# Nanobody mutations against a ribosomal subunit interface protein

The target was a ribosomal subunit interface protein from unclassified Betaproteobacteria, possibly a single domain of it.

Target sequence: MEPDSIRALIEHQSAELRALFPQITDCHSALEQWSEDGERRHSLWLDIRWPQRQALVSGPALHDAQAAVDAAFRLARERVAPTARA

Starting nanobody, numbered sequentially rather than by an antibody scheme: QVQLVESGGGLAKPGGSLRLSCVATGTIYRIFAMGWYRQAPGKDRELVAEILMSGSINYADSVKGRFTISRDDAKNAVYLQMSDLKSEDTAVYYCNIKATSLDTRYGLLHDYWGQGTRVTVSS

Structure prediction before any mutation:
Amino acid sequence: MEPDSIRALIEHQSAELRALFPQITDCHSALEQWSEDGERRHSLWLDIRWPQRQALVSGPALHDAQAAVDAAFRLARERVAPTARA
Amino acid sequence: QVQLVESGGGLAKPGGSLRLSCVATGTIYRIFAMGWYRQAPGKDRELVAEILMSGSINYADSVKGRFTISRDDAKNAVYLQMSDLKSEDTAVYYCNIKATSLDTRYGLLHDYWGQGTRVTVSS
Repeated sequence: MEPDSIRALIEHQSAELRALFPQITDCHSALEQWSEDGERRHSLWLDIRWPQRQALVSGPALHDAQAAVDAAFRLARERVAPTARA
Repeated sequence: QVQLVESGGGLAKPGGSLRLSCVATGTIYRIFAMGWYRQAPGKDRELVAEILMSGSINYADSVKGRFTISRDDAKNAVYLQMSDLKSEDTAVYYCNIKATSLDTRYGLLHDYWGQGTRVTVSS
């Protein structure tokens, strides 16, 4: 996946997360990339904040960058969803 | 440039205590995690303790109950209090910070490493 495509995916998923949970005040992402045994690995870190709360996601390390982004945002939704019911 | 300066290593007897310190200087915009890794002779570098900027803390099983990680955000510092030291704790200890160097909503995560401080536990 091209680097610009990865950024666009992250930006899109971040916007969807914020639309689902309007209480979110900040969402910052950092992509960790490395090579292990000749294979690329990706892990997306998310720092998500809402009033007096923070969730930090360290996403799973996956070969497929899109899968890594998707998995991190799935974890993010799980972290934020309990507070949305309150 | 980000620089990490470790201190506090040295010699200890079994059952003794040491306190490691690490201070980060330079331009750091967003820290995601701070921690300590160690590498014993002939072994791979391993995580000892990590504190996420959300406040969550992870310890290696071998150090749980004996080591305590803490941070001082005003100084950009991370500490490792080591108690009940054992010979298997002998290693070079490395400070690590995972952070971005730019204040953006998206960036690459960089690992910053100190030069290492040696801890030797001997009878």

All structures and outcomes were computed predictions, and none was measured experimentally.

## p.Ser54Ala + p.Leu109Ile

Binder Ser54 (CDR2) grazed target Gln54 and Leu56. Binder Leu109 (CDR3) packed against target Ala30, Glu32 and Trp45 and formed a backbone hydrogen bond with Leu31. The mutant looked like a large step backward in predicted binding. It had no reliable pose, and the two mutations could not be separated here.

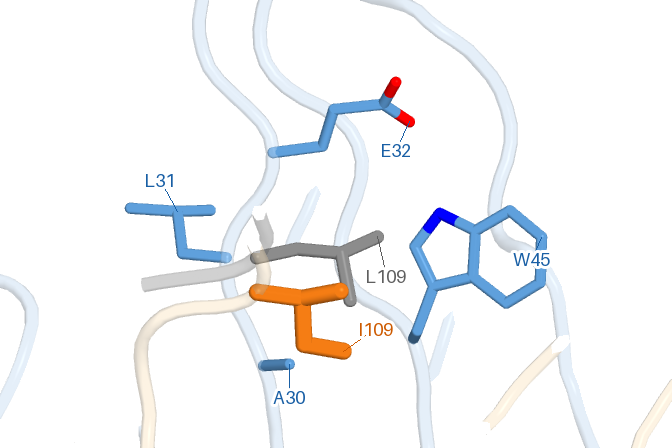
p.Leu109Ile overlaid on the parent's pose near target Ala30, Leu31, Glu32 and Trp45, with the old side chain gray, the new one orange and target residues blue. In every panel, a dashed line is a polar contact in that particular model; the discussion ignores those that don't recur across predictions.

## p.Tyr106Val + p.Gly107Ser

In CDR3, Tyr106 lay against the target helix at Arg7 and Ile10, while Gly107 paired its backbone with target strand residues Ser29 and Leu31. The pair was likely an improvement and became the parent. Val106 kept the packing and added a backbone hydrogen bond to Arg7. Ser107 preserved the strand pairing, although binder Arg105 lost a hydrogen bond to target Ser29. Compact valine may have seated the loop better, but neither mutation was tested alone.

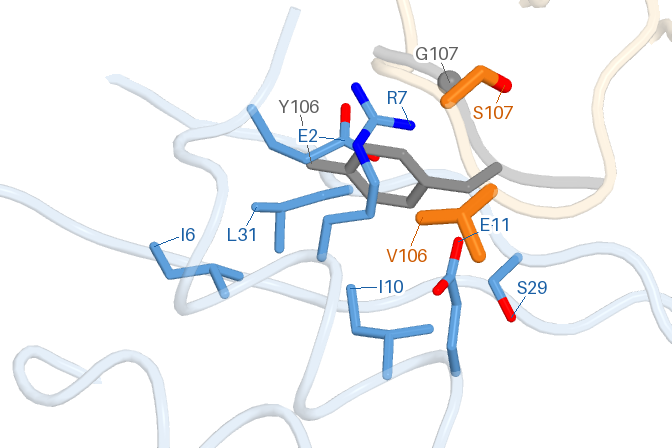
p.Tyr106Val + p.Gly107Ser near target Arg7, Ile10, Ser29 and Leu31.

## p.Arg30Ser + p.Leu108Ile

Binder Arg30 (CDR1) packed against and hydrogen-bonded to target His28 and formed a salt bridge with Asp47, close to the like-charged Arg49. Binder Leu108 (CDR3) touched target Met1. With both mutations in place, predicted binding was far weaker than the parent's. Ser30 made only a hydrogen bond to Asp47, and Ile108 brushed target Ala30 and Leu31. New contacts elsewhere, including a salt bridge from binder Arg105 to target Glu11, did not compensate. Either mutation could have been responsible.

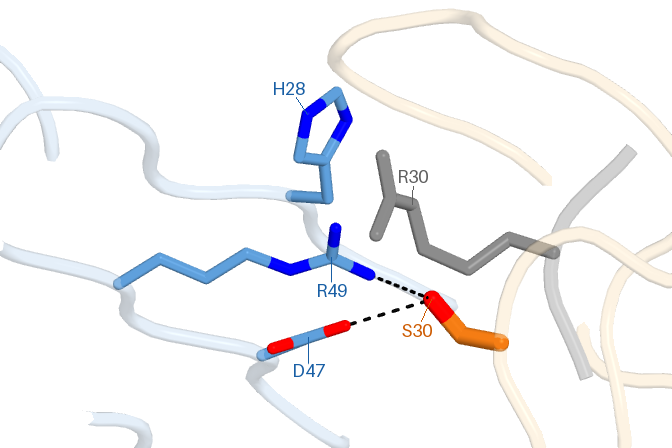
p.Arg30Ser near target His28, Asp47 and Arg49.

## p.Ser54Gly

In the parent, binder Ser54 rested on target Leu56. The mutant looked like a wash in the predictions and was not kept. Gly54 only skimmed target Gln54 and Leu56, suggesting that the serine side chain had contributed little.

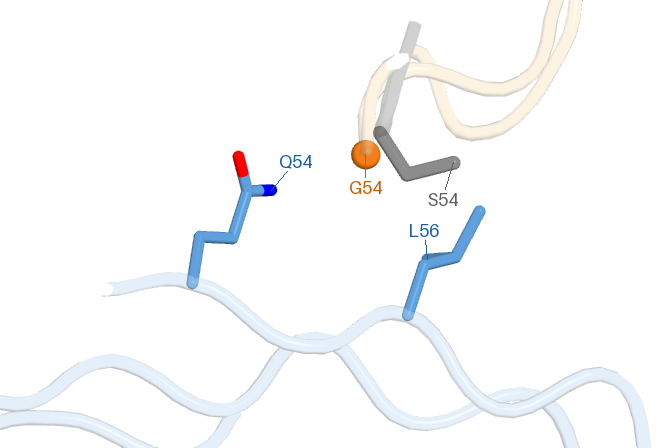
p.Ser54Gly near target Gln54 and Leu56.

## p.Ser54Asp

The same serine, touching target Leu56, was replaced with an acidic residue. p.Ser54Asp was likely neutral, and the parent stayed. Asp54 packed against target Gln54 and Leu56, hydrogen-bonded to the Leu56 backbone and formed a salt bridge with Arg79. The cost of stripping water from the carboxylate may have offset these gains.

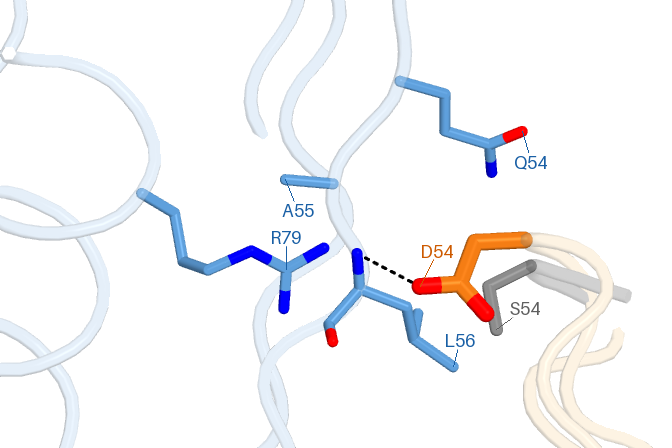
p.Ser54Asp near target Gln54, Leu56 and Arg79.

## p.Ser54Thr + p.Ser107Arg

Binder Ser54 contacted target Leu56, and Ser107 paired with the target strand at Ser29 and Leu31. With these mutations, binding was predicted to be far weaker, and no dependable pose emerged. Given the tolerance seen at position 54, crowding of the strand pairing by arginine was the more plausible cause, though it was not isolated.

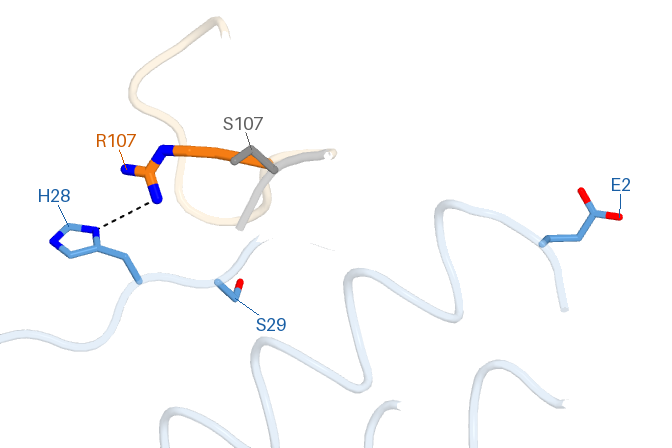
p.Ser107Arg near target Glu2, His28 and Ser29.

## p.Val106Asp

Binder Val106 packed against target Arg7 and Ile10, with its backbone bonded to Arg7. The mutant appeared to be a major step backward in predicted binding. Asp106 held no stable contact, and binder Arg105 and Ser107 lost their backbone pairing with target Ser29. Despite the nearby arginine, the site apparently needed nonpolar packing more than an opposite charge.

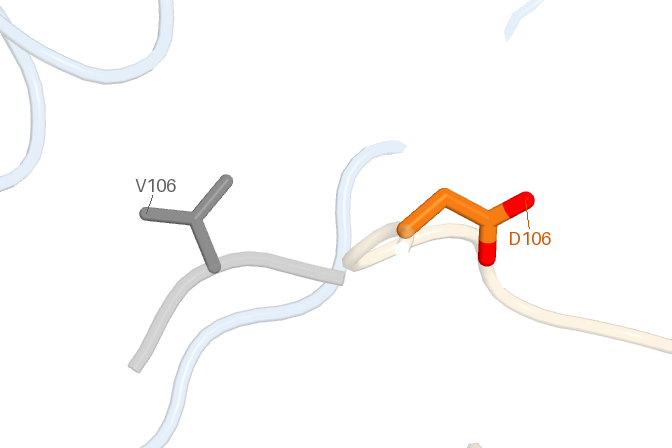
p.Val106Asp with the parent overlaid on the mutant's pose, where no target residue was close enough to draw.

## p.Arg30Asn + p.Phe32Trp

In CDR1, Arg30 engaged target His28 and Asp47, while Phe32 lay across target Ala30, Trp45, Asp47 and Leu56. The pair was likely a wash and was not carried forward. Asn30 made no lasting contact, whereas Trp32 kept the phenylalanine's partners and also reached target His28 and Leu46. The larger ring may have offset the lost salt bridge, or both changes may have mattered little.

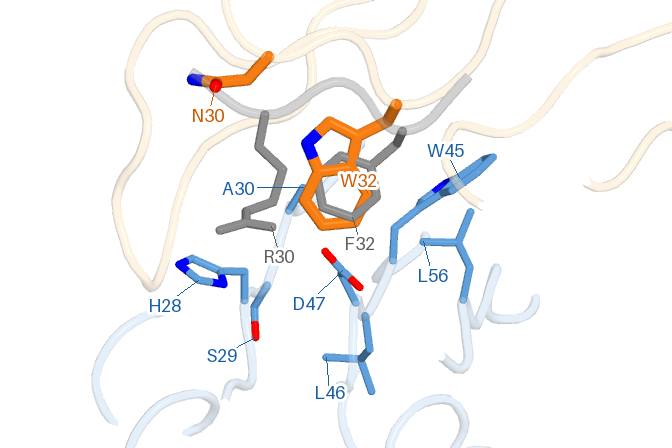
p.Arg30Asn + p.Phe32Trp near target His28, Ala30, Trp45, Asp47 and Leu56.

## p.Phe32His + p.Lys98Trp

Binder Phe32 covered the target strands around Trp45. Binder Lys98 (CDR3) also touched Trp45 and formed a salt bridge with target Glu32. With both replaced, predicted binding fell far below the parent's, leaving no credible pose. A more polar ring, the lost charge pair or tryptophan's bulk could each have contributed.

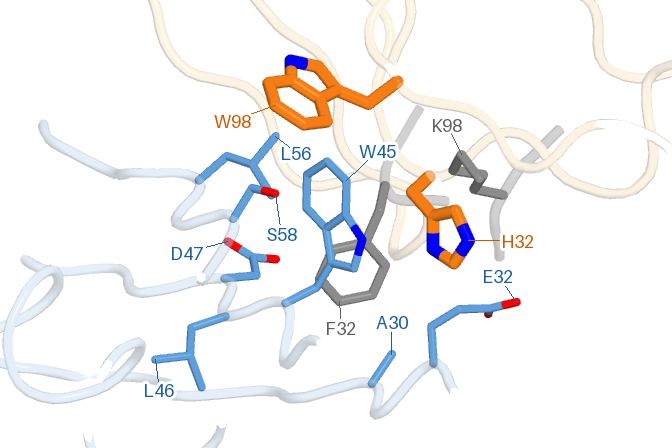
p.Phe32His + p.Lys98Trp near target Ala30, Glu32, Trp45 and Leu56.

## p.Leu108Phe + p.Leu109Trp

Binder Leu108 touched target Met1, and Leu109 sat against target Ala30, Glu32 and Trp45. This mutant looked much worse in the predictions and could not be placed reliably. Adjacent aromatic rings may have been too bulky for the strand-pairing segment, although their separate effects were unknown.

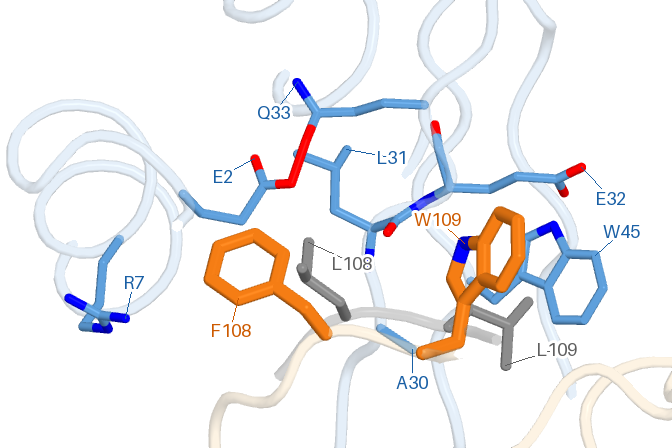
p.Leu108Phe + p.Leu109Trp near target Ala30, Leu31, Glu32 and Trp45.

## p.Ser107Glu

Binder Ser107 contacted target Ser29 and Leu31 through its backbone. p.Ser107Glu was likely a setback. Glu107 retained that pairing, so the contacts did not explain the decline. A long, charged side chain may have fitted poorly there.

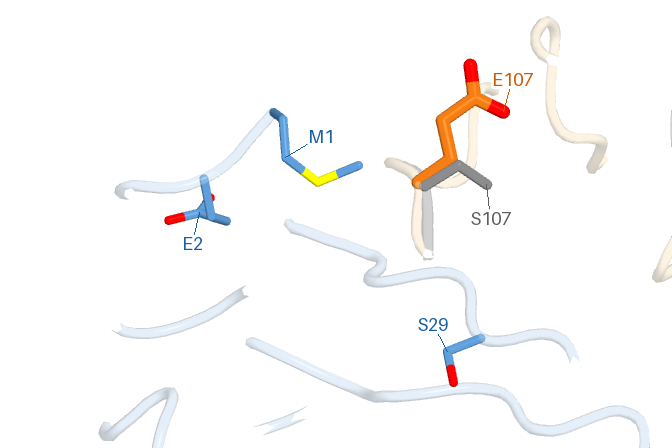
p.Ser107Glu near target Met1, Glu2 and Ser29.

## p.Val106Gly

Binder Val106 rested on the target helix at Arg7 and Ile10. With glycine in its place, binding was predicted to be far weaker, with no well-defined pose. Removing the side chain probably sacrificed nonpolar packing and loosened the loop.

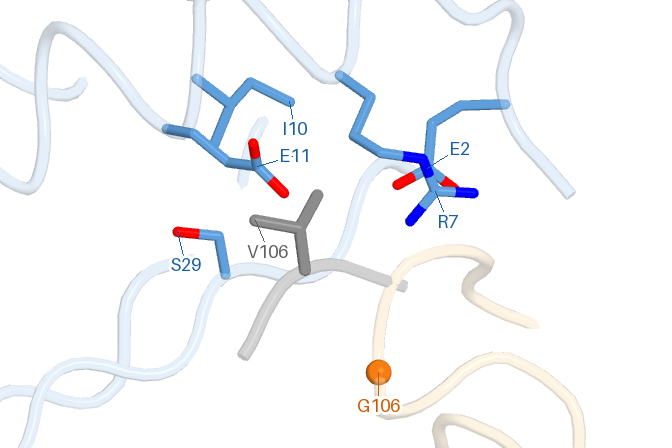
p.Val106Gly overlaid on the parent's pose near target Arg7, Ile10 and Glu11.

## p.Ala33Leu

Binder Ala33 (CDR1) packed against target Trp45. The mutant looked like an improvement in predicted binding and became the parent. Leu33 touched the same residue and gained no new partner. Its larger nonpolar side chain probably covered the indole ring more fully.

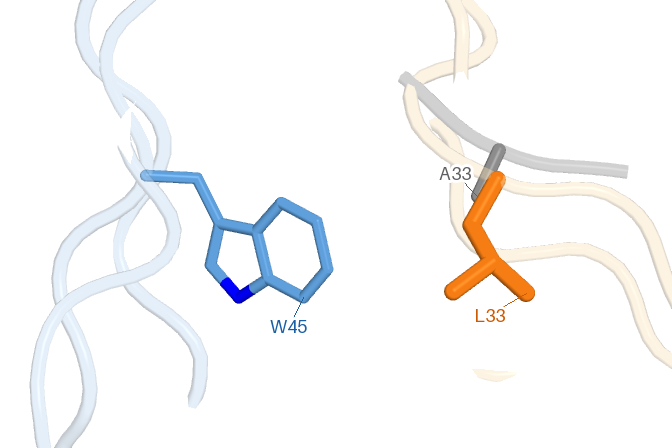
p.Ala33Leu beside target Trp45.

## p.Leu109Ile

Binder Leu109, which packed against target Ala30, Glu32 and Trp45 and bonded to the Leu31 backbone, was now mutated alone. p.Leu109Ile was likely a severe setback. Ile109 kept all these contacts, and binder Leu108 gained packing against target Leu31, so the contacts offered no explanation. Branching nearer the backbone may have spoiled the fit, which could also account for the p.Ser54Ala + p.Leu109Ile result.

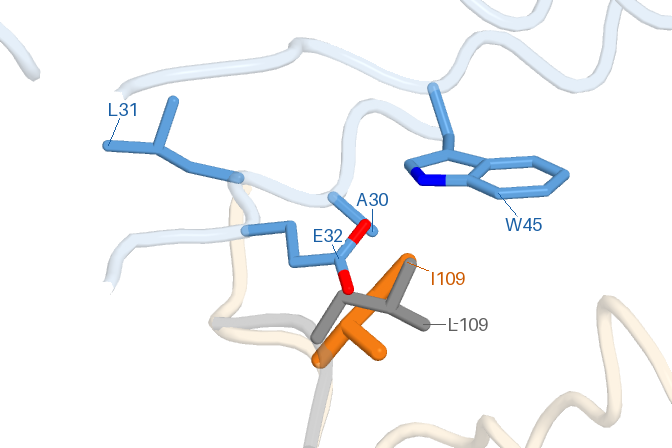
p.Leu109Ile near target Ala30, Leu31, Glu32 and Trp45.

## p.Arg30Met + p.Ser107Phe

Binder Arg30 engaged target His28 and Asp47, and Ser107 paired with target Ser29 and Leu31. With both mutations present, predicted binding was weaker than the parent's. Met30 touched only His28. Phe107 reached target Pro3 and Arg7 but lost the Ser29 pairing, as did binder Arg105, while binder Val106 lost its hydrogen bond to Arg7. The ring may have displaced the loop, but the missing Asp47 salt bridge could also have mattered.

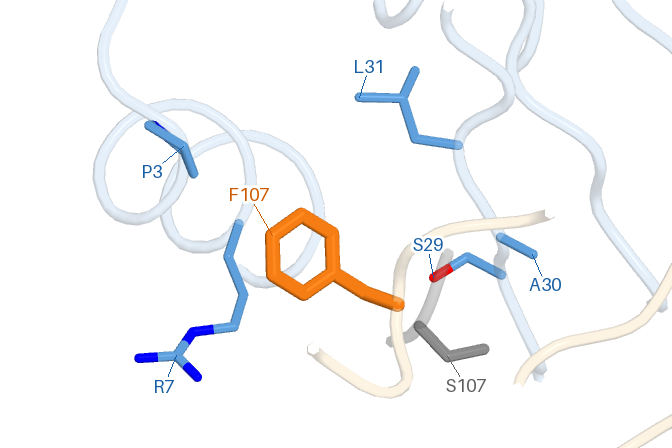
p.Ser107Phe near target Pro3, Arg7, Ser29 and Leu31.

## p.Ser107Thr

Binder Ser107, paired with target Ser29 and Leu31, was enlarged by a methyl group. The mutant looked like a step backward in the predictions. Thr107 kept the backbone bonds, leaving the cause unclear. Together with the other substitutions here, this suggested little room beyond serine.

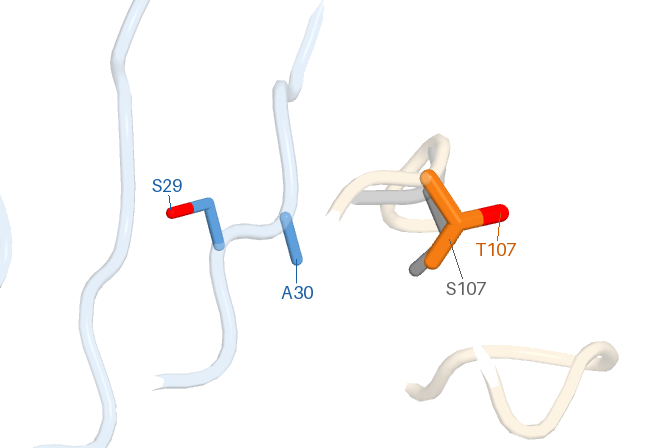
p.Ser107Thr near target Ser29 and Ala30.

## p.Ser107Gly + p.Leu109Ile

Binder Ser107 and Leu109 both bonded to the target strand, and Leu109 also packed against target Ala30, Glu32 and Trp45. The pair was likely a large setback and yielded no trustworthy pose. Because p.Leu109Ile alone had scored so poorly, the effect of restoring glycine could not be judged.

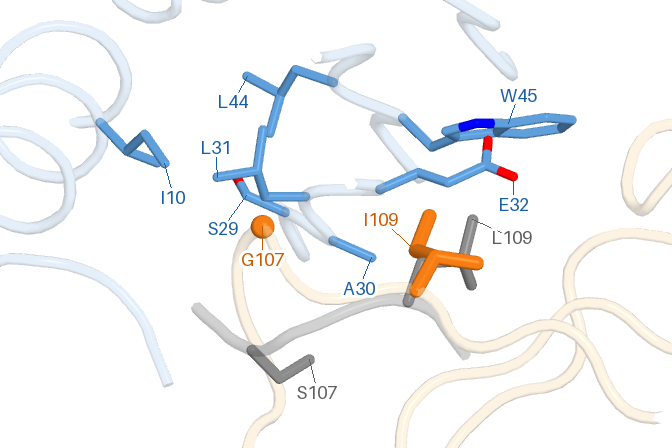
p.Ser107Gly + p.Leu109Ile overlaid on the parent's pose near target Ser29, Leu31, Glu32 and Trp45.

## p.Phe32Tyr

Binder Phe32 packed against target Ala30, Trp45, Asp47 and Leu56. With tyrosine in place, predicted binding was about the same, and the parent was retained. Tyr32 had the same partners, suggesting that the ring did the work and the hydroxyl added little.

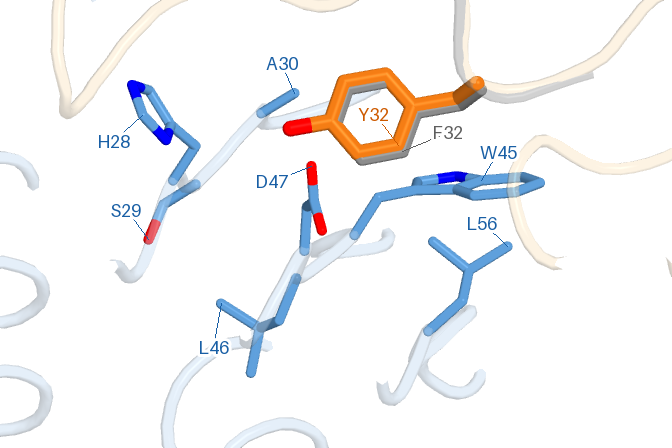
p.Phe32Tyr near target Ala30, Trp45, Asp47 and Leu56.

## p.Leu108Gly

In this parent, binder Leu108 made only glancing contact with target Leu31 and Gln33. The mutant appeared far worse in predicted binding and had no reliable pose. Such light contact did not explain the loss. Leucine may have shaped the strand-pairing loop, consistent with the poor results of the double mutants carrying Ile108 or Phe108.

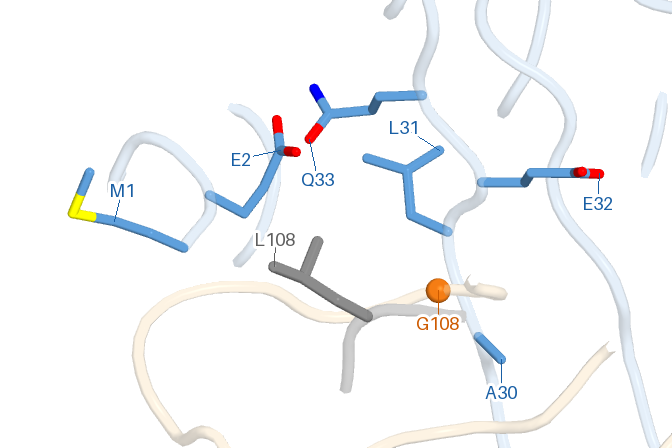
p.Leu108Gly overlaid on the parent's pose near target Leu31, Glu32 and Gln33.

## The resulting design and the target's preferences

The best design carried p.Ala33Leu + p.Tyr106Val + p.Gly107Ser. Its interface was modelled with confidence, and its predicted binding was far better than that of the starting nanobody.

Final sequence: QVQLVESGGGLAKPGGSLRLSCVATGTIYRIFLMGWYRQAPGKDRELVAEILMSGSINYADSVKGRFTISRDDAKNAVYLQMSDLKSEDTAVYYCNIKATSLDTRVSLLHDYWGQGTRVTVSS

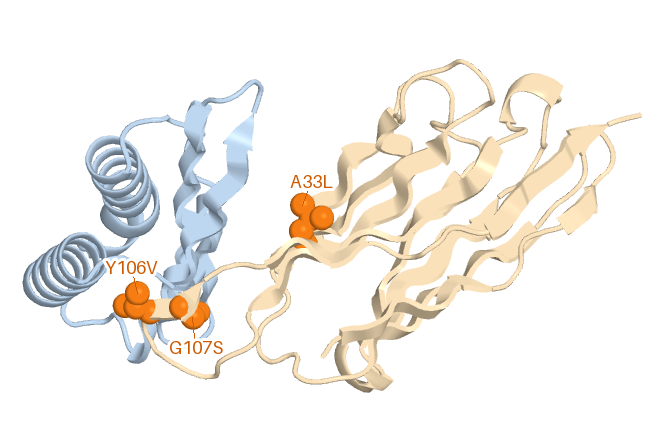
The final complex, with the target pale blue, the binder pale orange and side chains that differ from the start as orange spheres.

The predictions favored a CDR3 that paired its backbone, through binder residues 105, 107 and 109, with target Ser29 and Leu31. This segment did best with compact, nonpolar valine at 106 against target Arg7 and Ile10, small serine at 107, and leucine at 108 and 109.

They also favored nonpolar cover around target Trp45, supplied by leucine at binder positions 33, 52 and 109 and an aromatic ring at 32. Binder Lys98 and Arg30 formed salt bridges with target Glu32 and Asp47, although neither was tested alone. Binder position 54 accepted glycine or aspartate without predicted gain.

The binder changes to avoid, according to the predictions, were aspartate or glycine at 106, side chains larger than serine at 107, glycine at 108, and even the conservative isoleucine at 109.